Researcher: I have a nanobody design against a bacterial DUF2442 domain-containing protein.

Target: MPISAIARDPTAVEVTVTDDRLVVVLADGREIAAPLVWFPRLIEASAEARGNWRLIGRGQGIHWPDIDEDVSVASLLKAS

Starting nanobody: QVQLQESGGGLVQAGGSLRLSCAASGRITSDYIFGWFRQAPGTEREFVAAILLRTGTTYYADSVKGRFTISIDKAKNTVYLQMNSLKPEDTAVYYCAAKDARDSNLDNVYWGQGTQVTVSS

Folding the sequences together gives this model.
Amino acid sequence: MPISAIARDPTAVEVTVTDDRLVVVLADGREIAAPLVWFPRLIEASAEARGNWRLIGRGQGIHWPDIDEDVSVASLLKAS
Amino acid sequence: QVQLQESGGGLVQAGGSLRLSCAASGRITSDYIFGWFRQAPGTEREFVAAILLRTGTTYYADSVKGRFTISIDKAKNTVYLQMNSLKPEDTAVYYCAAKDARDSNLDNVYWGQGTQVTVSS
Repeated sequence: MPISAIARDPTAVEVTVTDDRLVVVLADGREIAAPLVWFPRLIEASAEARGNWRLIGRGQGIHWPDIDEDVSVASLLKAS
Repeated sequence: QVQLQESGGGLVQAGGSLRLSCAASGRITSDYIFGWFRQAPGTEREFVAAILLRTGTTYYADSVKGRFTISIDKAKNTVYLQMNSLKPEDTAVYYCAAKDARDSNLDNVYWGQGTQVTVSS
């Protein structure tokens, strides 16, 4: 039976933009969120652009090419 | 580099109104976002309203839409939150916050010390 002694792994695996939050699921199972108000490019973006995100830095960052927005996972962890 | 001071909190009856003020000082450019957040004991701090200084565009949490209005007096660098039709669930410490919109680093959000709003039934 694999023992998942989860070392913290603060890399993103999934990203959701809701009406009021940026929500990121980490490889270690944590879910972190930040108020969307701090990301005006995401607030003003279409639903399509919000959903068009890519992981960068092996999941240490998130990039939205349609709006040229970058968010680091480390920054989200400090804010949450 | 930016300092924020809230005022205007207090005790008010349900259905009443209150206006919060946030005086901002320091290096503030037209690229700043100002916001109001609130936190009740035992809960997470939640977004209430925000205004983009450059465009005047405003944003509201669903729970306050139609009841709260954010505005800014640019000459005084003062942000206001007009709160109407107050409900007991609006009871919280209200915090003013500000951030350069072009800075994606959330470590650079400035916060005030908060002002208590209490809505009695």

Numbering is sequential along each chain, with no antibody scheme. How does the nanobody sit?

Modeller: All the structures and binding effects here come from computed complexes rather than measurements. The target's W38 lies among the nanobody's I33 in CDR1, framework residues F37 and W111, and CDR3 residues A97, K99, L106 and V109. The target's V37 meets the nanobody's F37, F47 and A50. Salt bridges join nanobody E44 to target R21, and nanobody D107 to target K78.

Researcher: Taking that as the working design, is the mutant with L52->F in CDR2 and A98->T in CDR3 predicted to strengthen or weaken binding?

Modeller: Neither; predicted binding stays about the same. L52 only grazes the target's P40 and E44, and phenylalanine finds no consistent contact. Residue 98 brushes target W38 as either alanine or threonine. Neither substitution is kept.

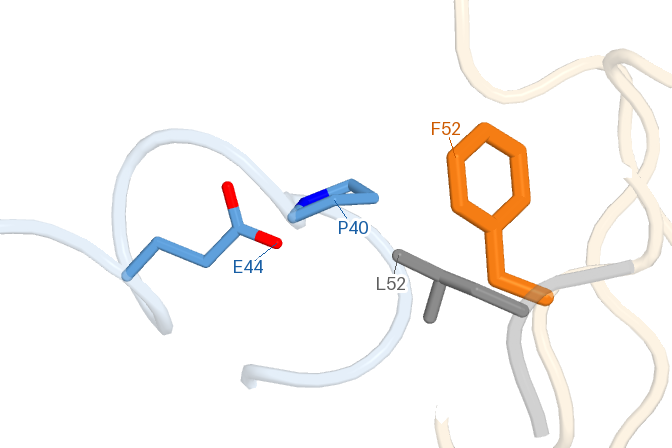
L52->F near target P40 and E44, with the old side chain gray, the new one orange and target residues blue. Throughout, dashed lines are the polar contacts of just the one model drawn; the discussion ignores those that don't recur across predictions.

Researcher: Can you tell me whether Y59->F in CDR2, with A97->V, improves or worsens binding?

Modeller: It worsens predicted binding. Y59 rests on target I43 and hydrogen-bonds to target E44, while A97 touches target W38. The mutant has no reliable pose. Losing the hydroxyl or crowding the tryptophan could be responsible, but the pair doesn't separate them.

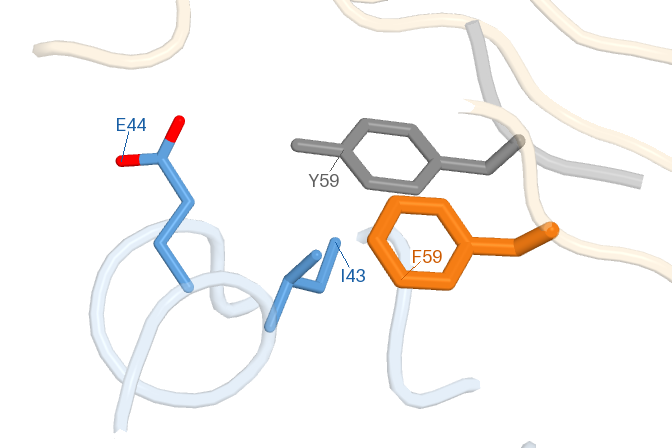
Y59->F beside target I43 and E44.

Researcher: Is K99->Y something I'd regret ordering?

Modeller: Probably; modelled binding gets worse. K99 lies against target W38 and hydrogen-bonds to its backbone. The tyrosine mutant can't be placed with confidence, perhaps because a rigid ring fits poorly where the slender, flexible lysine runs.

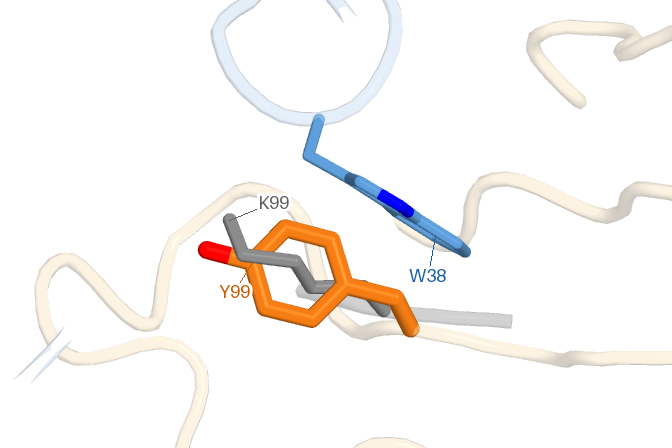
K99->Y beside target W38.

Researcher: Is L106->D predicted to strengthen or weaken binding?

Modeller: Predicted to weaken it. L106 nestles against the target's W38, F39 and A79, and its backbone hydrogen-bonds to target S75. No dependable pose emerges with aspartate. Burying a charge in that hydrophobic patch is probably costly.

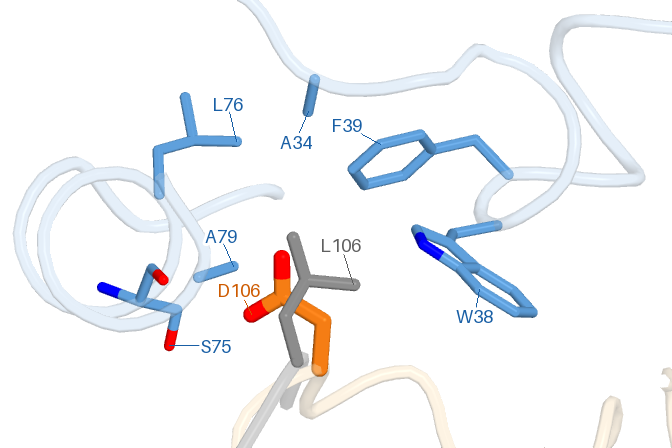
L106->D among target W38, F39, S75, L76 and A79.

Researcher: Does S104->G in CDR3 improve or worsen binding?

Modeller: Neither; it looks neutral in the prediction. Serine only skims the target's E69, D70 and S75, and glycine makes similarly faint contacts, including target F39 and V71. The side chain seems to contribute little in this design. Serine stays.

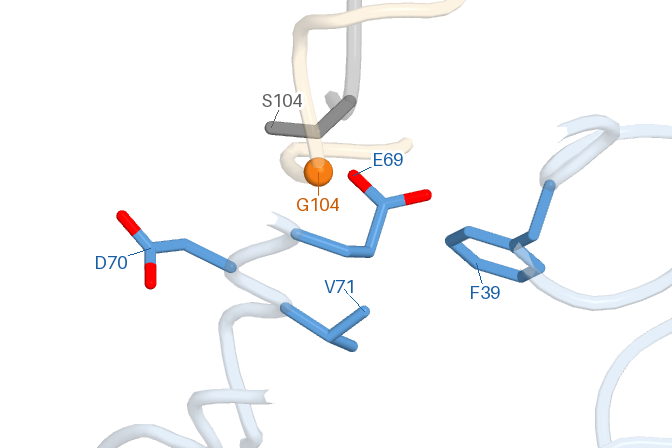
S104->G near target F39, E69, D70 and V71.

Researcher: Would I regret ordering I33->N?

Modeller: Probably; binding is expected to get worse. I33 sits against the target's W38 and P40, and the mutant's placement is uncertain. Asparagine is similar in size, but its polar amide is likely a poor partner for those rings.

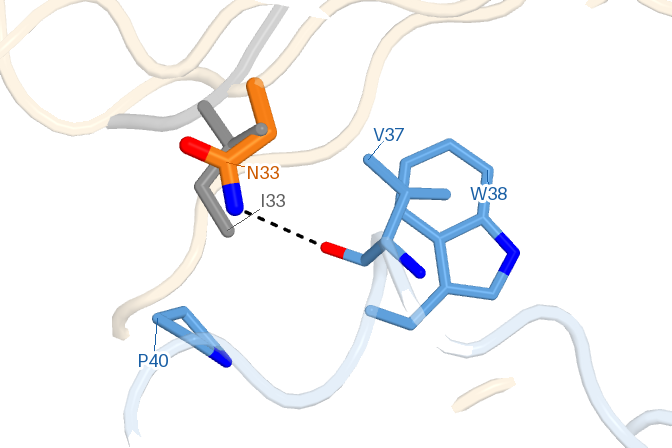
I33->N beside target V37, W38 and P40.

Researcher: Should N105->D in CDR3 strengthen or weaken binding?

Modeller: Neither; computed binding is about level, and the substitution isn't kept. Both residues just brush target S75. The hydrogen bond from nanobody K99 to the target W38 backbone disappears, which suggests that this bond alone isn't decisive.

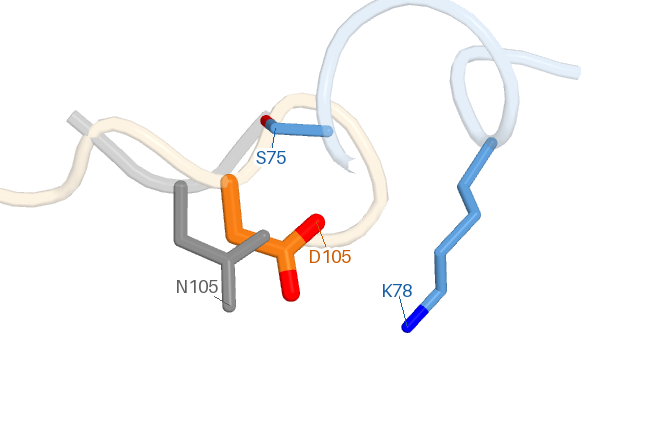
N105->D near target S75 and K78.

Researcher: Can you tell me whether A97->T with N105->Q improves or worsens binding?

Modeller: The pair worsens it in the prediction, leaving no trustworthy pose. A97 sits directly against target W38, whereas N105 hardly reaches target S75. I suspect crowding by the branched threonine, though neither mutant at 97 changes that position alone.

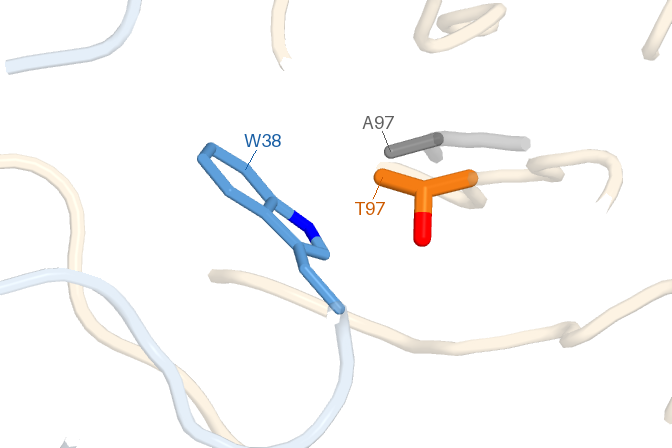
A97->T beside target W38.

Researcher: Is I33->L with D107->E in CDR3 something I'd regret ordering?

Modeller: No, it improves predicted binding, and both substitutions enter the working design. Leucine keeps the contact with target W38 and trades target P40 for V37. Glutamate, like aspartate, lies against target K78 and forms a salt bridge. Each preserves the chemistry while adjusting shape or reach, and either could supply the gain.

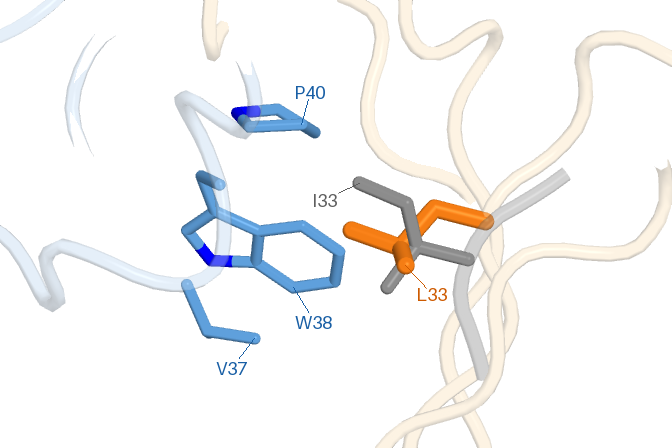
I33->L beside target V37, W38 and P40.

Researcher: From there, is L106->F predicted to strengthen or weaken binding?

Modeller: Predicted to weaken it. L106 now fits against the target's W38, F39, L76 and A79, while the phenylalanine mutant has no convincing pose. Together with the aspartate result, this suggests the site needs leucine's shape as well as its hydrophobicity.

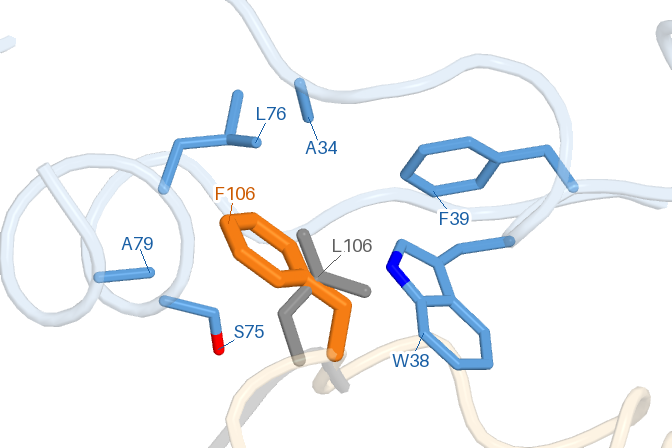
L106->F among target W38, F39, L76 and A79.

Researcher: Does L106->S with E107->R improve or worsen binding?

Modeller: It greatly worsens predicted binding, and the mutant can't be reliably positioned. Serine lacks the bulk that leucine sets against target W38 and its neighbours. Arginine replaces the salt-bridge partner of target K78 with a like charge. Both are plausible causes.

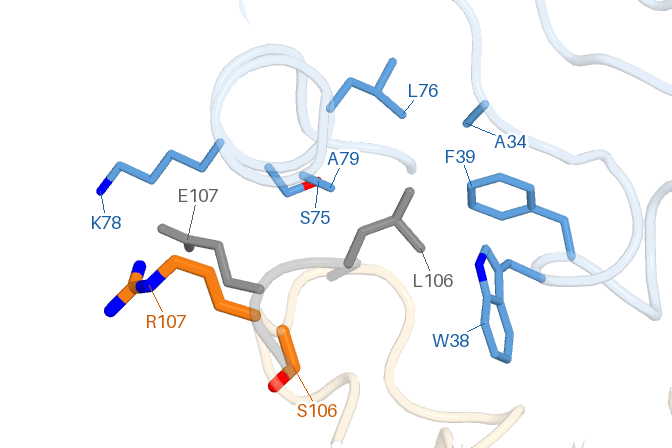
L106->S and E107->R, laid onto the earlier design's pose, near target W38, F39, L76 and K78.

Researcher: Would I regret ordering S104->Y?

Modeller: Probably; modelled binding gets much worse. In the current working design, S104 hydrogen-bonds to target E69 and the backbone of target D70. Tyrosine leaves the pose unresolved. Since glycine is tolerated in the starting design, excess bulk seems a likelier cause than lost hydrogen bonds alone.

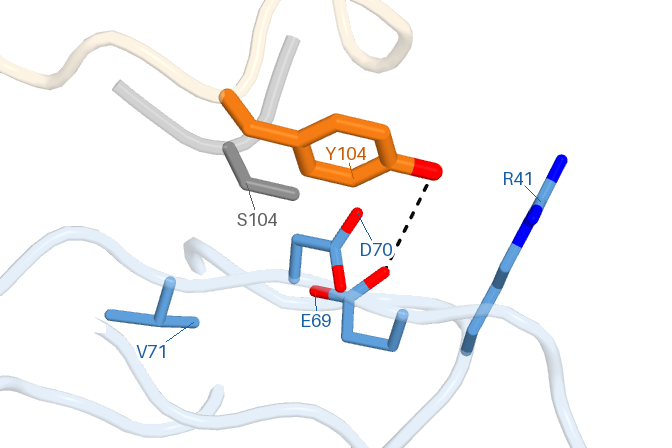
S104->Y near target R41, E69, D70 and V71.

Researcher: Is V109->F expected to strengthen or weaken binding?

Modeller: Expected to weaken it sharply. V109 is part of the wall around target W38, and no credible arrangement emerges with phenylalanine. There may be too little room for another ring.

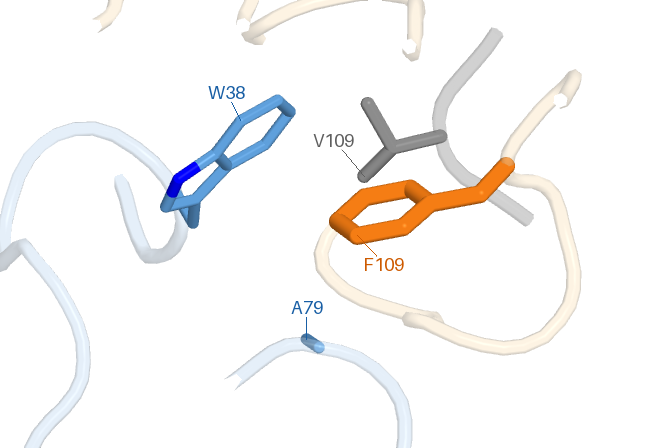
V109->F beside target W38 and A79.

Researcher: Can you tell me whether K99->L improves or worsens binding?

Modeller: It worsens computed binding by a wide margin, with no secure pose. Leucine is hydrophobic enough for target W38, but it is shorter, branched and unable to make lysine's hydrogen bond to that backbone. With tyrosine also unfavorable, lysine's combination of reach, flexibility and charged tip may be what fits.

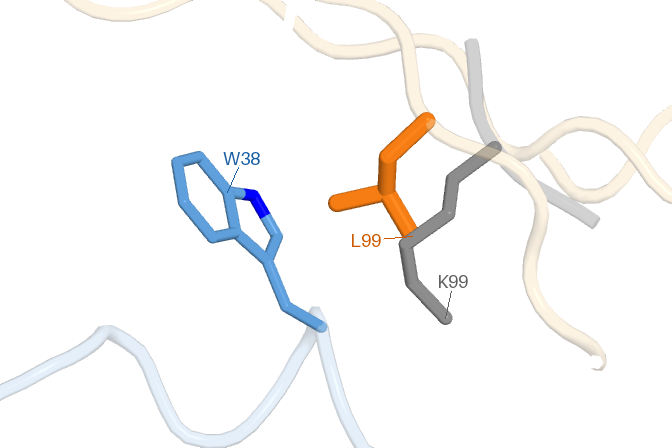
K99->L beside target W38.

Researcher: Is R102->Y in CDR3 something I'd regret ordering?

Modeller: No, predicted binding improves greatly, and Y102 joins the working design. Arginine has no lasting contact with the target, whereas tyrosine settles against the target's P40 and R41. Aromatic rings pair well with proline rings and arginine side chains, so this added packing probably explains the gain.

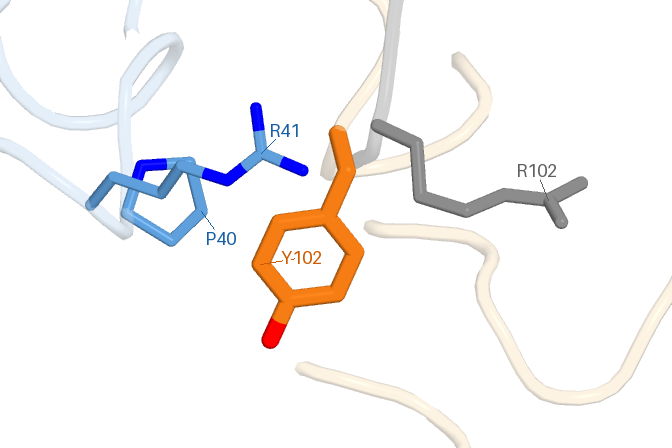
R102->Y beside target P40 and R41.

Researcher: Is D100->L in CDR3 predicted to strengthen or weaken binding?

Modeller: Predicted to strengthen it, so L100 is carried forward. Neither residue consistently touches the target, and nanobody E107 loses a contact with target S75. The contacts don't explain this improvement.

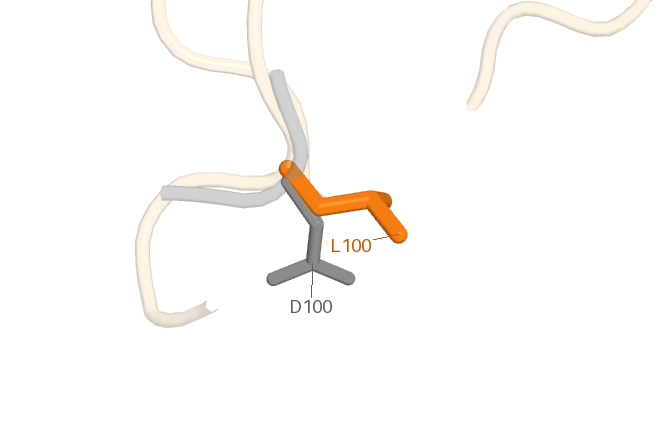
D100->L, with no target residue close enough to be drawn.

Researcher: Does L33->P improve or worsen binding?

Modeller: It makes predicted binding far worse. Leucine touches the target's V37 and W38, and proline touches its W38 and P40. Nanobody A50, L52 and L106 gain contacts with target V37, E44 and A79 respectively, but nanobody Y59 loses target V37 and nanobody W111 loses target W38. Proline's constrained backbone may shift how the whole surface seats.

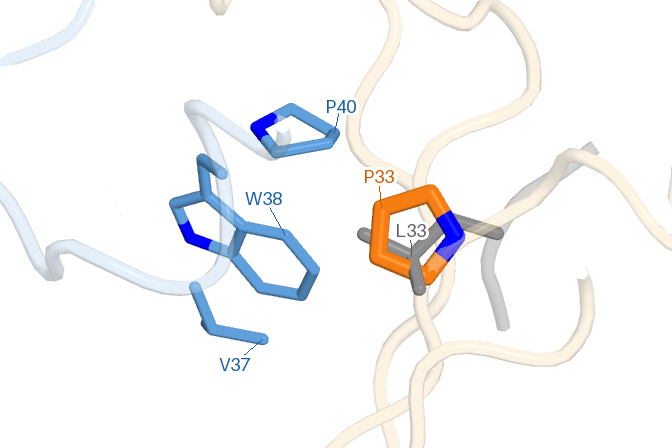
L33->P beside target V37, W38 and P40.

Researcher: Would I regret ordering L33->E with S104->T?

Modeller: Probably; expected binding falls steeply, and the pose is uncertain. Glutamate brings a charge to where leucine meets target V37 and W38. Threonine adds a methyl where serine now presses against target F39 and hydrogen-bonds to the target D70 backbone. Either or both could be at fault.

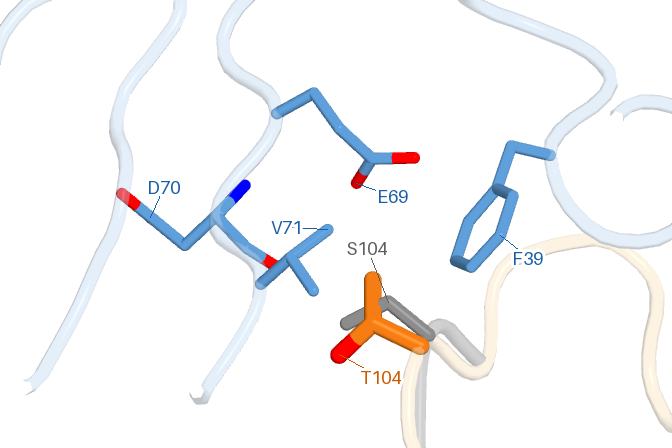
S104->T, laid onto the earlier design's pose, near target F39, E69, D70 and V71.

Researcher: Which design comes out best overall?

Modeller: The one carrying I33->L, D100->L, R102->Y and D107->E. It is predicted to bind far better than the start, and its interface is modelled with confidence.

Final nanobody: QVQLQESGGGLVQAGGSLRLSCAASGRITSDYLFGWFRQAPGTEREFVAAILLRTGTTYYADSVKGRFTISIDKAKNTVYLQMNSLKPEDTAVYYCAAKLAYDSNLENVYWGQGTQVTVSS

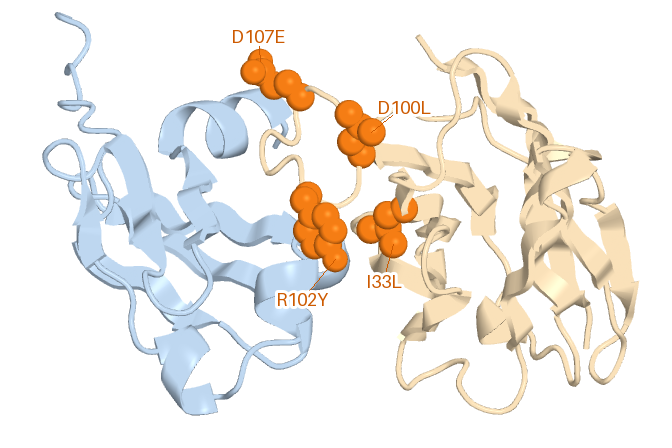
The final complex, with the target pale blue, the nanobody pale orange and side chains that differ from the start as orange spheres.

Researcher: So what does this target want from a binder?

Modeller: The predictions favor a snug, mostly hydrophobic enclosure for target W38, built from the nanobody's L33, F37, A97, K99, L106, V109 and W111. The nanobody's L33, F47 and Y59 cover target V37. In that core, the preferred binder residues are leucine or isoleucine at 33, lysine at 99, leucine at 106, a compact valine at 109 and, less certainly, alanine at 97.

Around it, they favor tyrosine at 102 against target P40 and R41, a small residue at 104 beside target D70, and probably an acidic one at 107 near target K78, although the final model shows packing there without the salt bridge. Leucine at 100 helps for reasons that remain unclear.

They argue against polar or charged replacements at 33 and 106, proline at 33, leucine at 99, and aromatic rings at 99, 104, 106 or 109. The ring that improves predicted binding sits where the previous side chain made no steady contact and target surface lies within reach.